# Minibinder substitutions against epoxyqueuosine reductase QueH

The target is bacterial epoxyqueuosine reductase QueH.

Target sequence: MGKINYNLKMEEIIKSIKKEDKRPRLLLQVCCAPCSSSVLTRLREYFDIDIYYYNPNIYPANELNKRVETVKELVDEMNLDSKVIFPENNPEDFYKFVENRKNDHEGGDSCYKCYQLRLEKSAKYAKENSFDYFTTTLSISPYKNSTWLNEIGEKLEEKYEIKYLYSDFKKKNGYKDSIDLSKKYNLYRQDYCGCVFSFKEMQEKKHEK

Starting minibinder: QPILYGVLDFSDEELRDAGFSPEAIAVVARARAAFDRRLREAGAEDEESRYLWSDDFLLEYLAENGAEHLFRRQ

Modelled complex:
Amino acid sequence: MGKINYNLKMEEIIKSIKKEDKRPRLLLQVCCAPCSSSVLTRLREYFDIDIYYYNPNIYPANELNKRVETVKELVDEMNLDSKVIFPENNPEDFYKFVENRKNDHEGGDSCYKCYQLRLEKSAKYAKENSFDYFTTTLSISPYKNSTWLNEIGEKLEEKYEIKYLYSDFKKKNGYKDSIDLSKKYNLYRQDYCGCVFSFKEMQEKKHEK
Amino acid sequence: QPILYGVLDFSDEELRDAGFSPEAIAVVARARAAFDRRLREAGAEDEESRYLWSDDFLLEYLAENGAEHLFRRQ
């Protein structure tokens, strides 16, 4: 729709925070450790960050376990004092949102619903627990629609009266930093978005090789 | 239609890490050069113009050059 620079919007908020000499509490929605390593490094100077790990889309169960363990390892290796919050993970939360979209590719309408699901639970938690901001690491991926993420965040800010931190974490070397930090901390790097649809696409490509 | 965000700004290393083929990487390099020319001709070489228009340009470039199939992934 309108052309918005979401990285600039984030930088303007950070500039305001610095001018007021404040350190707001931020709830960071995380899917994987590599993405979060870059984002945490960029934001920990300005925010007191807790991590919200809610990803009912991740399939199969051993992939979820591997990602969860890697996030815990990252928090330890970075010496973060961040709380890592693991709400109850019920895959049915995901499936009831996407049951009519089995054939969508990553980045289609099913992904929009998946973003809404994860960000809404994050926004609600942030409001109920007196955070100042919430945001997501998802915009670091070249396969994730940054405009959709920020539009959803903005709508949730209005709905729950909790500030959304606009972002486009690919910018300012964000993706490159995730590569470098993943090597530094020896992090597991996933090769699909995590959902059953993405898993099937990834498996089909491997077999065609 | 390909789903790509911020890709014109990625280095070859970043593109490889994200799973793009050598052929796709070569197309991105050509698209980036064409985008640079488009912005120069329009007098819009600033960072904001690059940010706002790079994704739309890449999608248009891929369609015009029959390269969309290289970018349907994950």

All structures and binding effects here are model predictions, and experiments might show something different.

## Phenylalanine 10 to glutamine

Introducing glutamine in place of binder phenylalanine 10 sharply lowers the predicted affinity. In the reference, initially the starting design, this loop residue packs against the target's Pro142, Lys170 and Tyr175. The candidate has no reliable bound structure, which suggests that a polar amide cannot stand in for the nonpolar ring.

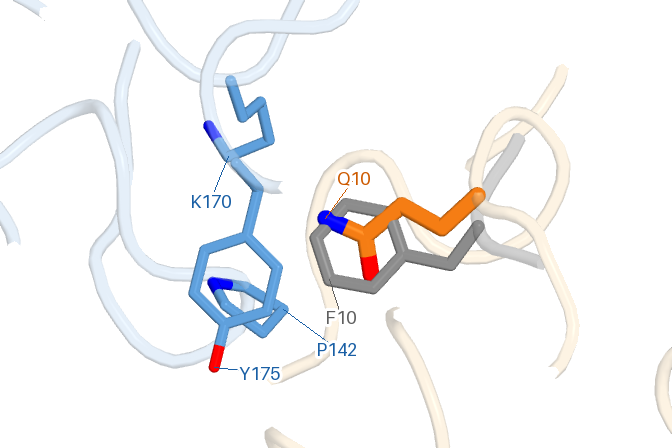
Phenylalanine 10 to glutamine beside target Pro142, Lys170 and Tyr175, with the old side chain gray, the new one orange and target residues blue. Dashes in these pictures mark polar contacts in a single prediction; some don't hold up in repeat predictions, and the text doesn't count them.

## Glutamate 14 to tyrosine

The model says that changing binder glutamate 14 to tyrosine greatly weakens the interface. From helix 1, the glutamate lies against target Tyr175 and Lys176 and hydrogen-bonds to the Lys176 backbone. With tyrosine, the binder cannot be placed with confidence. A bulky neutral ring probably cannot reproduce the carboxylate's fit.

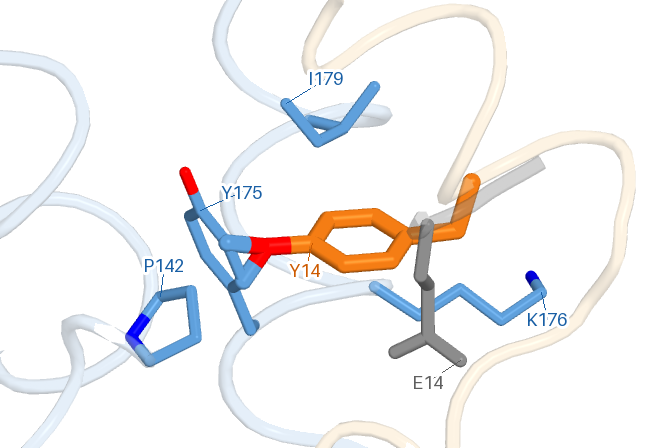
Glutamate 14 to tyrosine, with target Pro142, Tyr175, Lys176 and Ile179.

## Isoleucine 3 to valine

Should binder isoleucine 3 become valine, the target is expected to be held about as tightly. This loop position gives up contact with target Gly107 and rests on target Tyr143 instead, apparently an even trade. The reference keeps isoleucine.

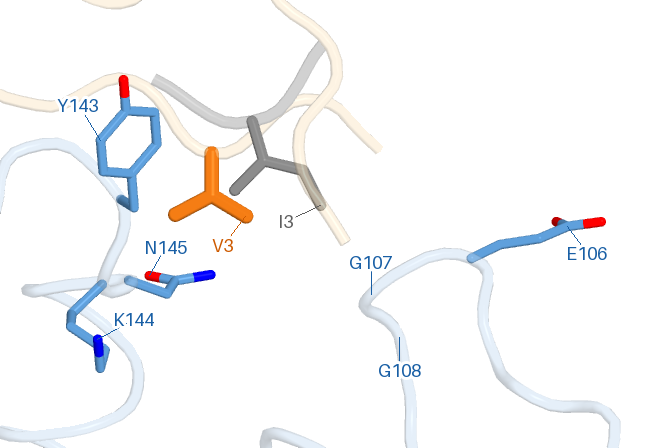
Isoleucine 3 to valine, with target residues including Gly107 and Tyr143.

## Phenylalanine 10 to tyrosine

Introducing tyrosine for binder phenylalanine 10 lowers the computed affinity. The ring still meets target Pro142, Lys170 and Tyr175, and adds a hydrogen bond to the target's Ile140 backbone. Elsewhere, binder Ala18 gains packing on Tyr175, while binder Glu13 loses its salt bridge to target Lys176. The new bond may not repay the cost of burying a hydroxyl, and phenylalanine stays.

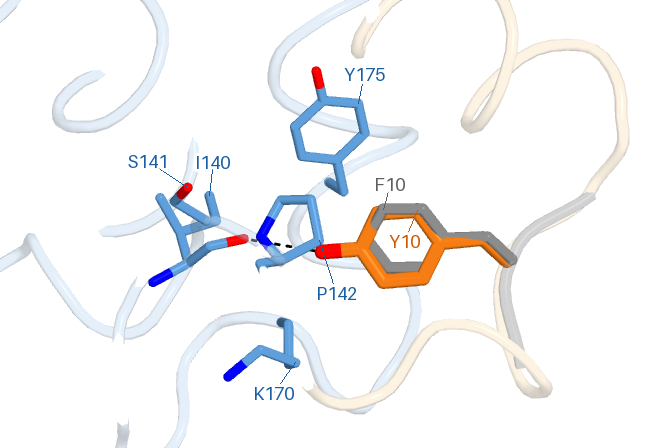
Phenylalanine 10 to tyrosine, with target Ile140, Pro142, Lys170 and Tyr175.

## Glutamate 14 to leucine

According to the model, binder glutamate 14 to leucine weakens the interface. Leucine preserves the packing on target Tyr175 and Lys176 but cannot bond to the backbone. Neighboring contacts shift too: binder Glu13 lets go of Lys176, and binder Asp17 gains a salt bridge to target Lys183. Packing alone seems unable to replace what the carboxylate supplies.

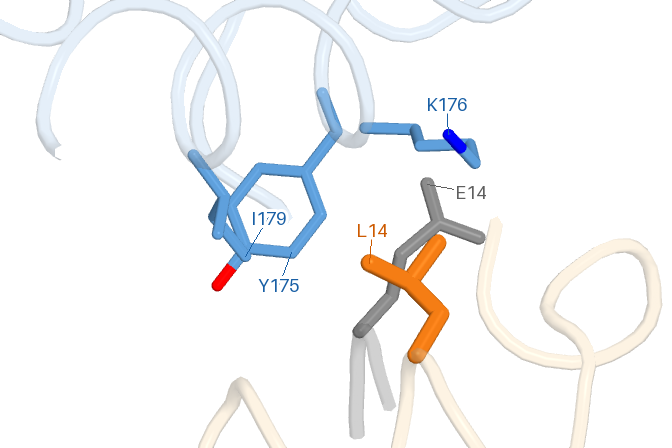
Glutamate 14 to leucine, with target Tyr175, Lys176 and Ile179.

## Leucine 52 to tryptophan

Should binder leucine 52 become tryptophan, the predicted hold on the target is weaker. The leucine, in helix 3, sits against target Lys3 and Ile4, whereas tryptophan touches target Gly2. Binder Trp53 and Asp56 both lose Lys3, and binder Tyr51 loses its hydrogen bond to the target's Tyr6 backbone. The larger ring likely disturbs how the target's N-terminal segment lies along this helix.

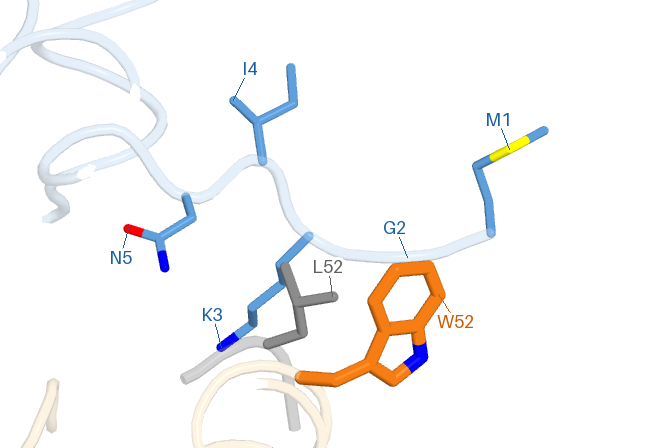
Leucine 52 to tryptophan, with target Gly2, Lys3, Ile4 and Asn5.

## Phenylalanine 20 to tryptophan

Introducing tryptophan at binder phenylalanine 20 lowers the modelled affinity severely. The original loop residue leans on target Tyr143, but the candidate yields no trustworthy binding arrangement. Excess bulk is a plausible cause, though there are no new contacts to check this against.

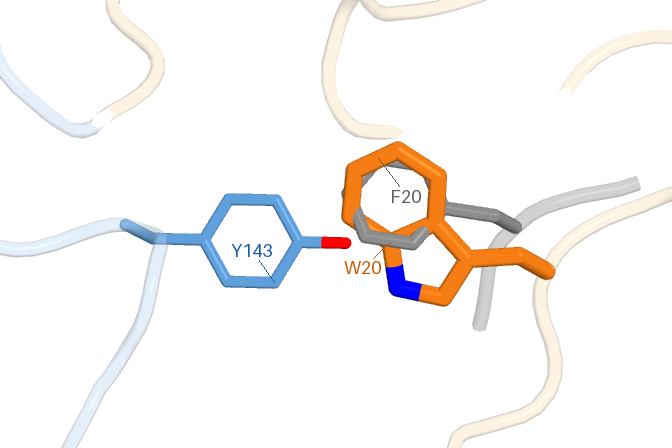
Phenylalanine 20 to tryptophan, laid onto the earlier design's pose beside target Tyr143.

## Tyrosine 5 to histidine

The model says binder tyrosine 5 to histidine leaves the interface about as strong. Histidine retains the backbone-to-backbone hydrogen bond with target Pro142 and the packing on target Lys144 and Asn145. It gives up packing on target Pro142 and Tyr143, along with the hydrogen bond to Asn145. The retained contacts may be the ones that matter most for this loop. The reference keeps tyrosine.

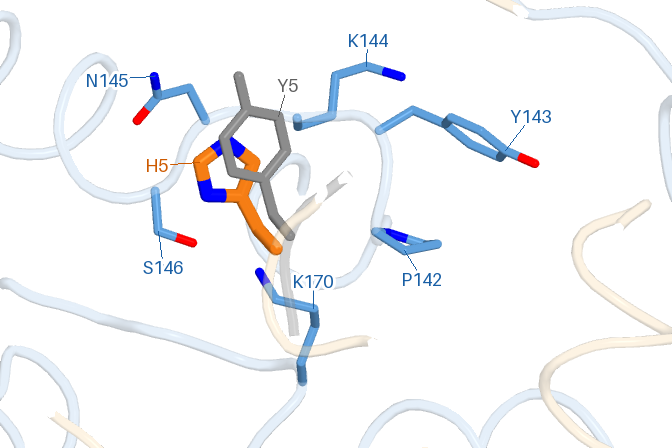
Tyrosine 5 to histidine, with target Pro142, Tyr143, Lys144 and Asn145.

## Serine 54 to glutamate

Should binder serine 54 become glutamate, the target is predicted to be held more tightly. The serine, in helix 3, has no lasting contact with the target, while the longer, negative glutamate forms a salt bridge with target Lys171. Binder Asp9 loses its own bridge to that lysine, but binder Glu47 gains one to target Lys172. Extra negative charge appears to suit this lysine-rich loop, and the candidate becomes the reference.

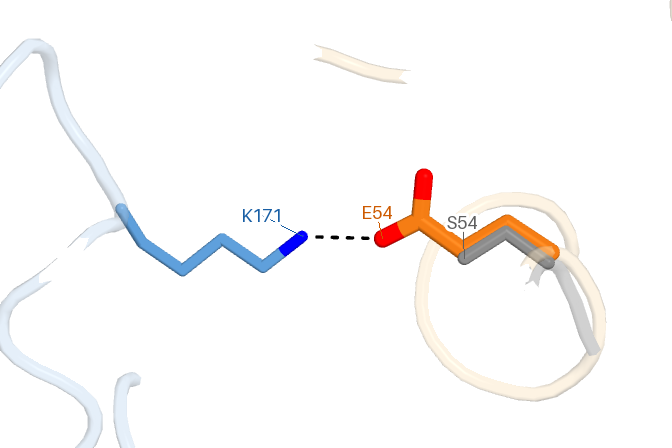
Serine 54 to glutamate, with target Lys171.

## Glutamate 64 to arginine

Introducing arginine for binder glutamate 64 raises the predicted affinity. Neither side chain makes steady contact with the target from this part of helix 3. The salt bridge between binder Asp9 and target Lys171 returns, but the contacts do not show why, so any effect is presumably indirect. The new reference carries both Glu54 and Arg64.

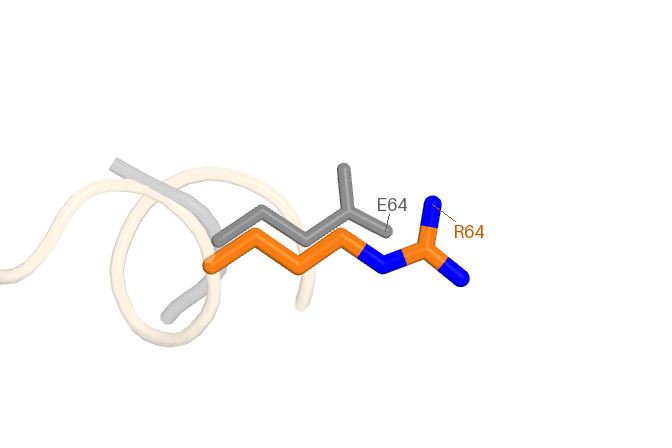
Glutamate 64 to arginine, with no target residue near enough to be drawn.

## Glutamate 14 to phenylalanine

The model finds that binder glutamate 14 to phenylalanine weakens the interface drastically. The glutamate's packing on target Tyr175 and Lys176 and its backbone hydrogen bond give way to a complex too uncertain to interpret. As with tyrosine, an uncharged ring seems a poor match for this site.

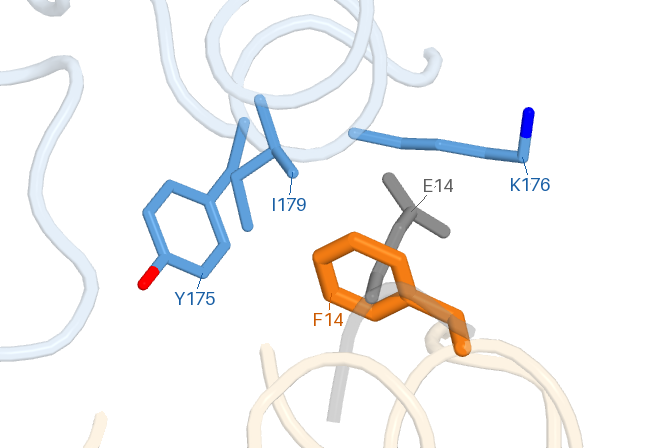
Glutamate 14 to phenylalanine, with target Tyr175, Lys176 and Ile179.

## Isoleucine 3 to leucine

Should binder isoleucine 3 become leucine, the computed hold on the target is essentially unchanged. In the current reference, the isoleucine rests on target Tyr143, while leucine lies against target Glu106 and Gly107. This position seems able to use either surface with little consequence. Isoleucine stays.

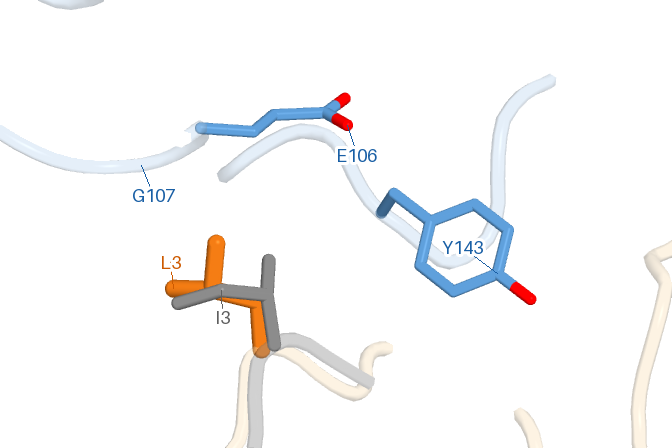
Isoleucine 3 to leucine, with target Glu106, Gly107 and Tyr143.

## Glutamate 14 to glutamine

Introducing glutamine at binder glutamate 14 greatly lowers the expected affinity. Glutamine still packs against target Tyr175 and Lys176, but the hydrogen bond to the Lys176 backbone disappears. Binder Asp9 also loses its bridge to target Lys171, binder Glu13 its packing on Lys176, and binder Ala18 its backbone bond to Tyr175.

The two side chains are nearly the same shape, so the result points to the carboxylate itself. It may be accepting a bond from a backbone NH near the start of a target helix, a setting that generally favors negative charge.

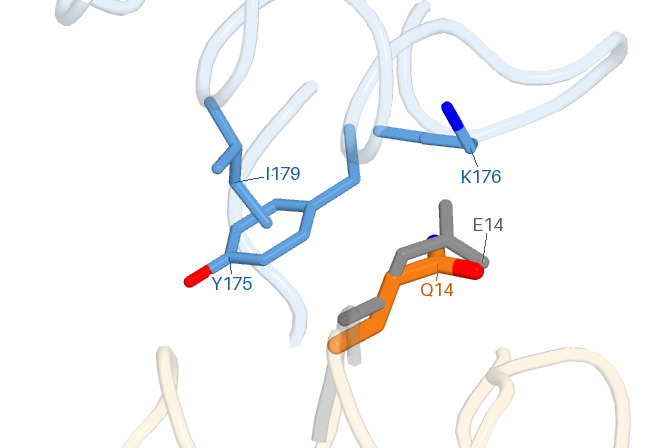
Glutamate 14 to glutamine, with target Tyr175, Lys176 and Ile179.

## Glutamate 13 to tyrosine

The model says binder glutamate 13 to tyrosine strengthens the interface. This helix 1 glutamate forms salt bridges with target Lys176 and Lys183, but also sits close to the negative target Asp180. Tyrosine keeps the packing on Lys176, extends it to target Ile179, and hydrogen-bonds to Asp180 and Lys183.

Relief of charge repulsion and added nonpolar contact probably outweigh the lost salt bridges, as well as the loss of binder Ala18's backbone bond to target Tyr175. Tyr13 joins Glu54 and Arg64 in the reference.

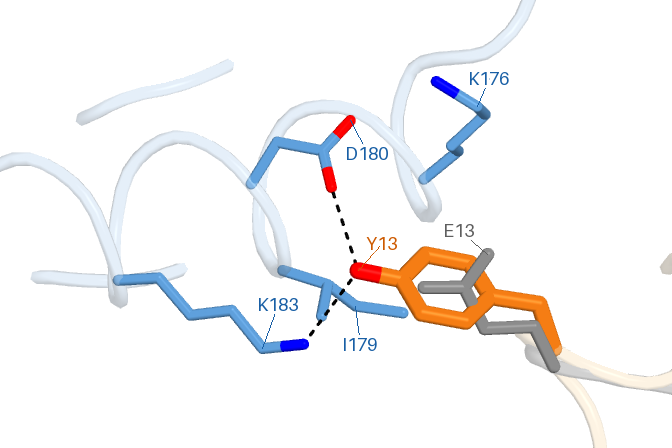
Glutamate 13 to tyrosine, with target Lys176, Ile179, Asp180 and Lys183.

## Phenylalanine 20 to leucine

Should binder phenylalanine 20 become leucine, the model expects the target to be held about equally well. Leucine only grazes target Tyr143, and binder Ile3 also leaves that ring. Binder Leu4, however, settles against target Pro142 and Tyr143, which may compensate. A smaller residue seems easier to accommodate here than the larger tryptophan. The reference retains phenylalanine.

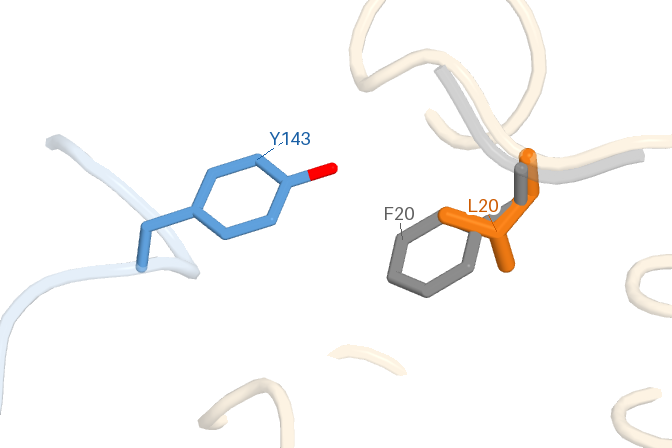
Phenylalanine 20 to leucine, with target Tyr143.

## Phenylalanine 10 to leucine

Introducing leucine for binder phenylalanine 10 lowers the predicted affinity. Leucine reaches target Pro142 and Tyr175 but not Lys170, and binder Ile3 loses contact with target Tyr143. Taken with glutamine and tyrosine, this suggests a site that needs both the full breadth of a ring and a nonpolar tip.

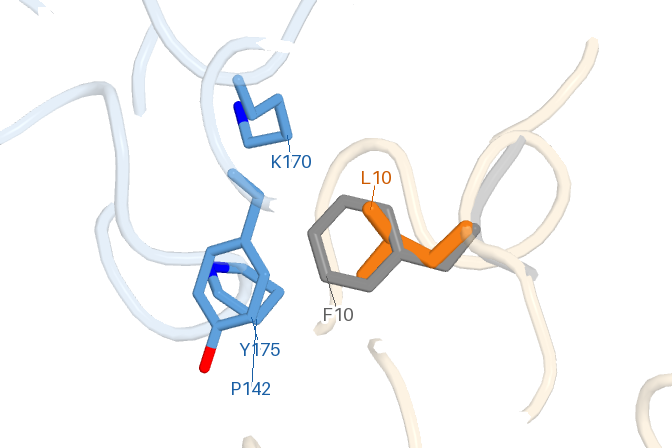
Phenylalanine 10 to leucine, with target Pro142, Lys170 and Tyr175.

## Alanine 18 to glutamate

In the model, binder alanine 18 to glutamate weakens the interface. The helix 1 alanine hydrogen-bonds through its backbone to target Tyr143. Glutamate loses that bond, instead packing on target Pro142, Tyr143 and Tyr175 and hydrogen-bonding to Tyr175. Meanwhile, binder Asp17 stops packing on Tyr175 and binder Phe20 leaves Tyr143. The longer, charged side chain seems to gain contacts at its neighbors' expense, so alanine stays.

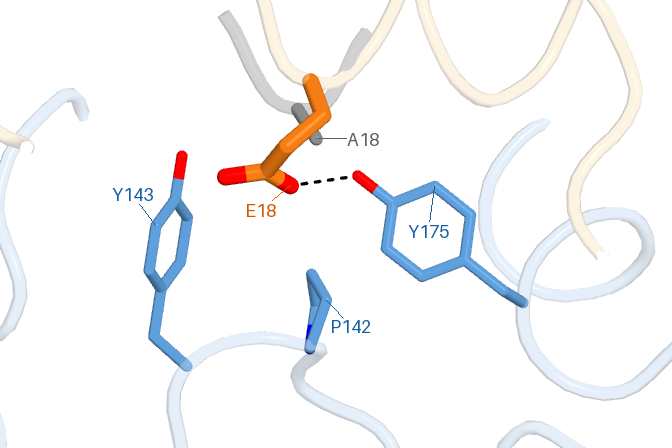
Alanine 18 to glutamate, with target Pro142, Tyr143 and Tyr175.

## The final design

The best design combines serine 54 to glutamate, glutamate 64 to arginine and glutamate 13 to tyrosine. It is predicted to bind much better than the starting minibinder, with a confidently modelled interface.

Final sequence: QPILYGVLDFSDYELRDAGFSPEAIAVVARARAAFDRRLREAGAEDEESRYLWEDDFLLEYLARNGAEHLFRRQ

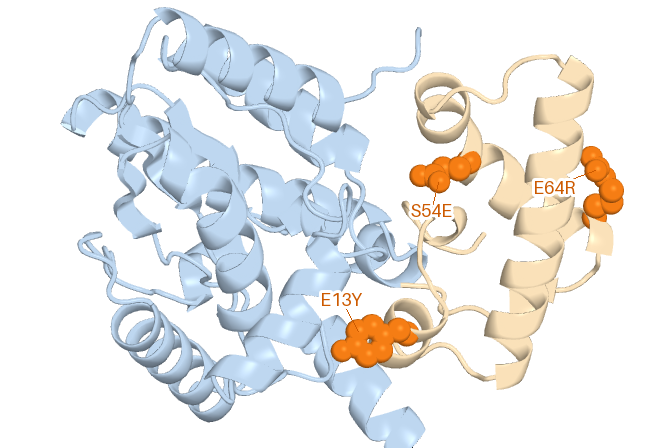
The whole final complex, with the target pale blue, the binder pale orange and the side chains that differ from the start as orange spheres.

## What QueH wants from a binder

The predictions favor keeping two binder residues in particular: Phe10, a nonpolar ring among target Pro142, Lys170 and Tyr175, and Glu14, a carboxylate at the target's Lys176 backbone. Every replacement tried at either position weakens modelled binding, even close chemical relatives.

Around this core, they favor tyrosine at binder position 13, covering target Ile179 and bonding to Asp180 and Lys183, and a small alanine at 18. Along binder helix 3, they favor leucine at 52 against the target's N-terminal segment and glutamate at 54 facing target Lys171. Arginine at 64 is also preferred, for reasons the contacts leave open.

The binder's loops allow some freedom: valine or leucine at 3, histidine at 5 and leucine at 20 each leave predicted binding about the same. The predictions argue against tryptophan at 20 or 52, glutamate at 18, and an acidic side chain beside target Asp180. They also suggest judging a new contact by what it displaces, since an added hydrogen bond can come with a weaker interface overall.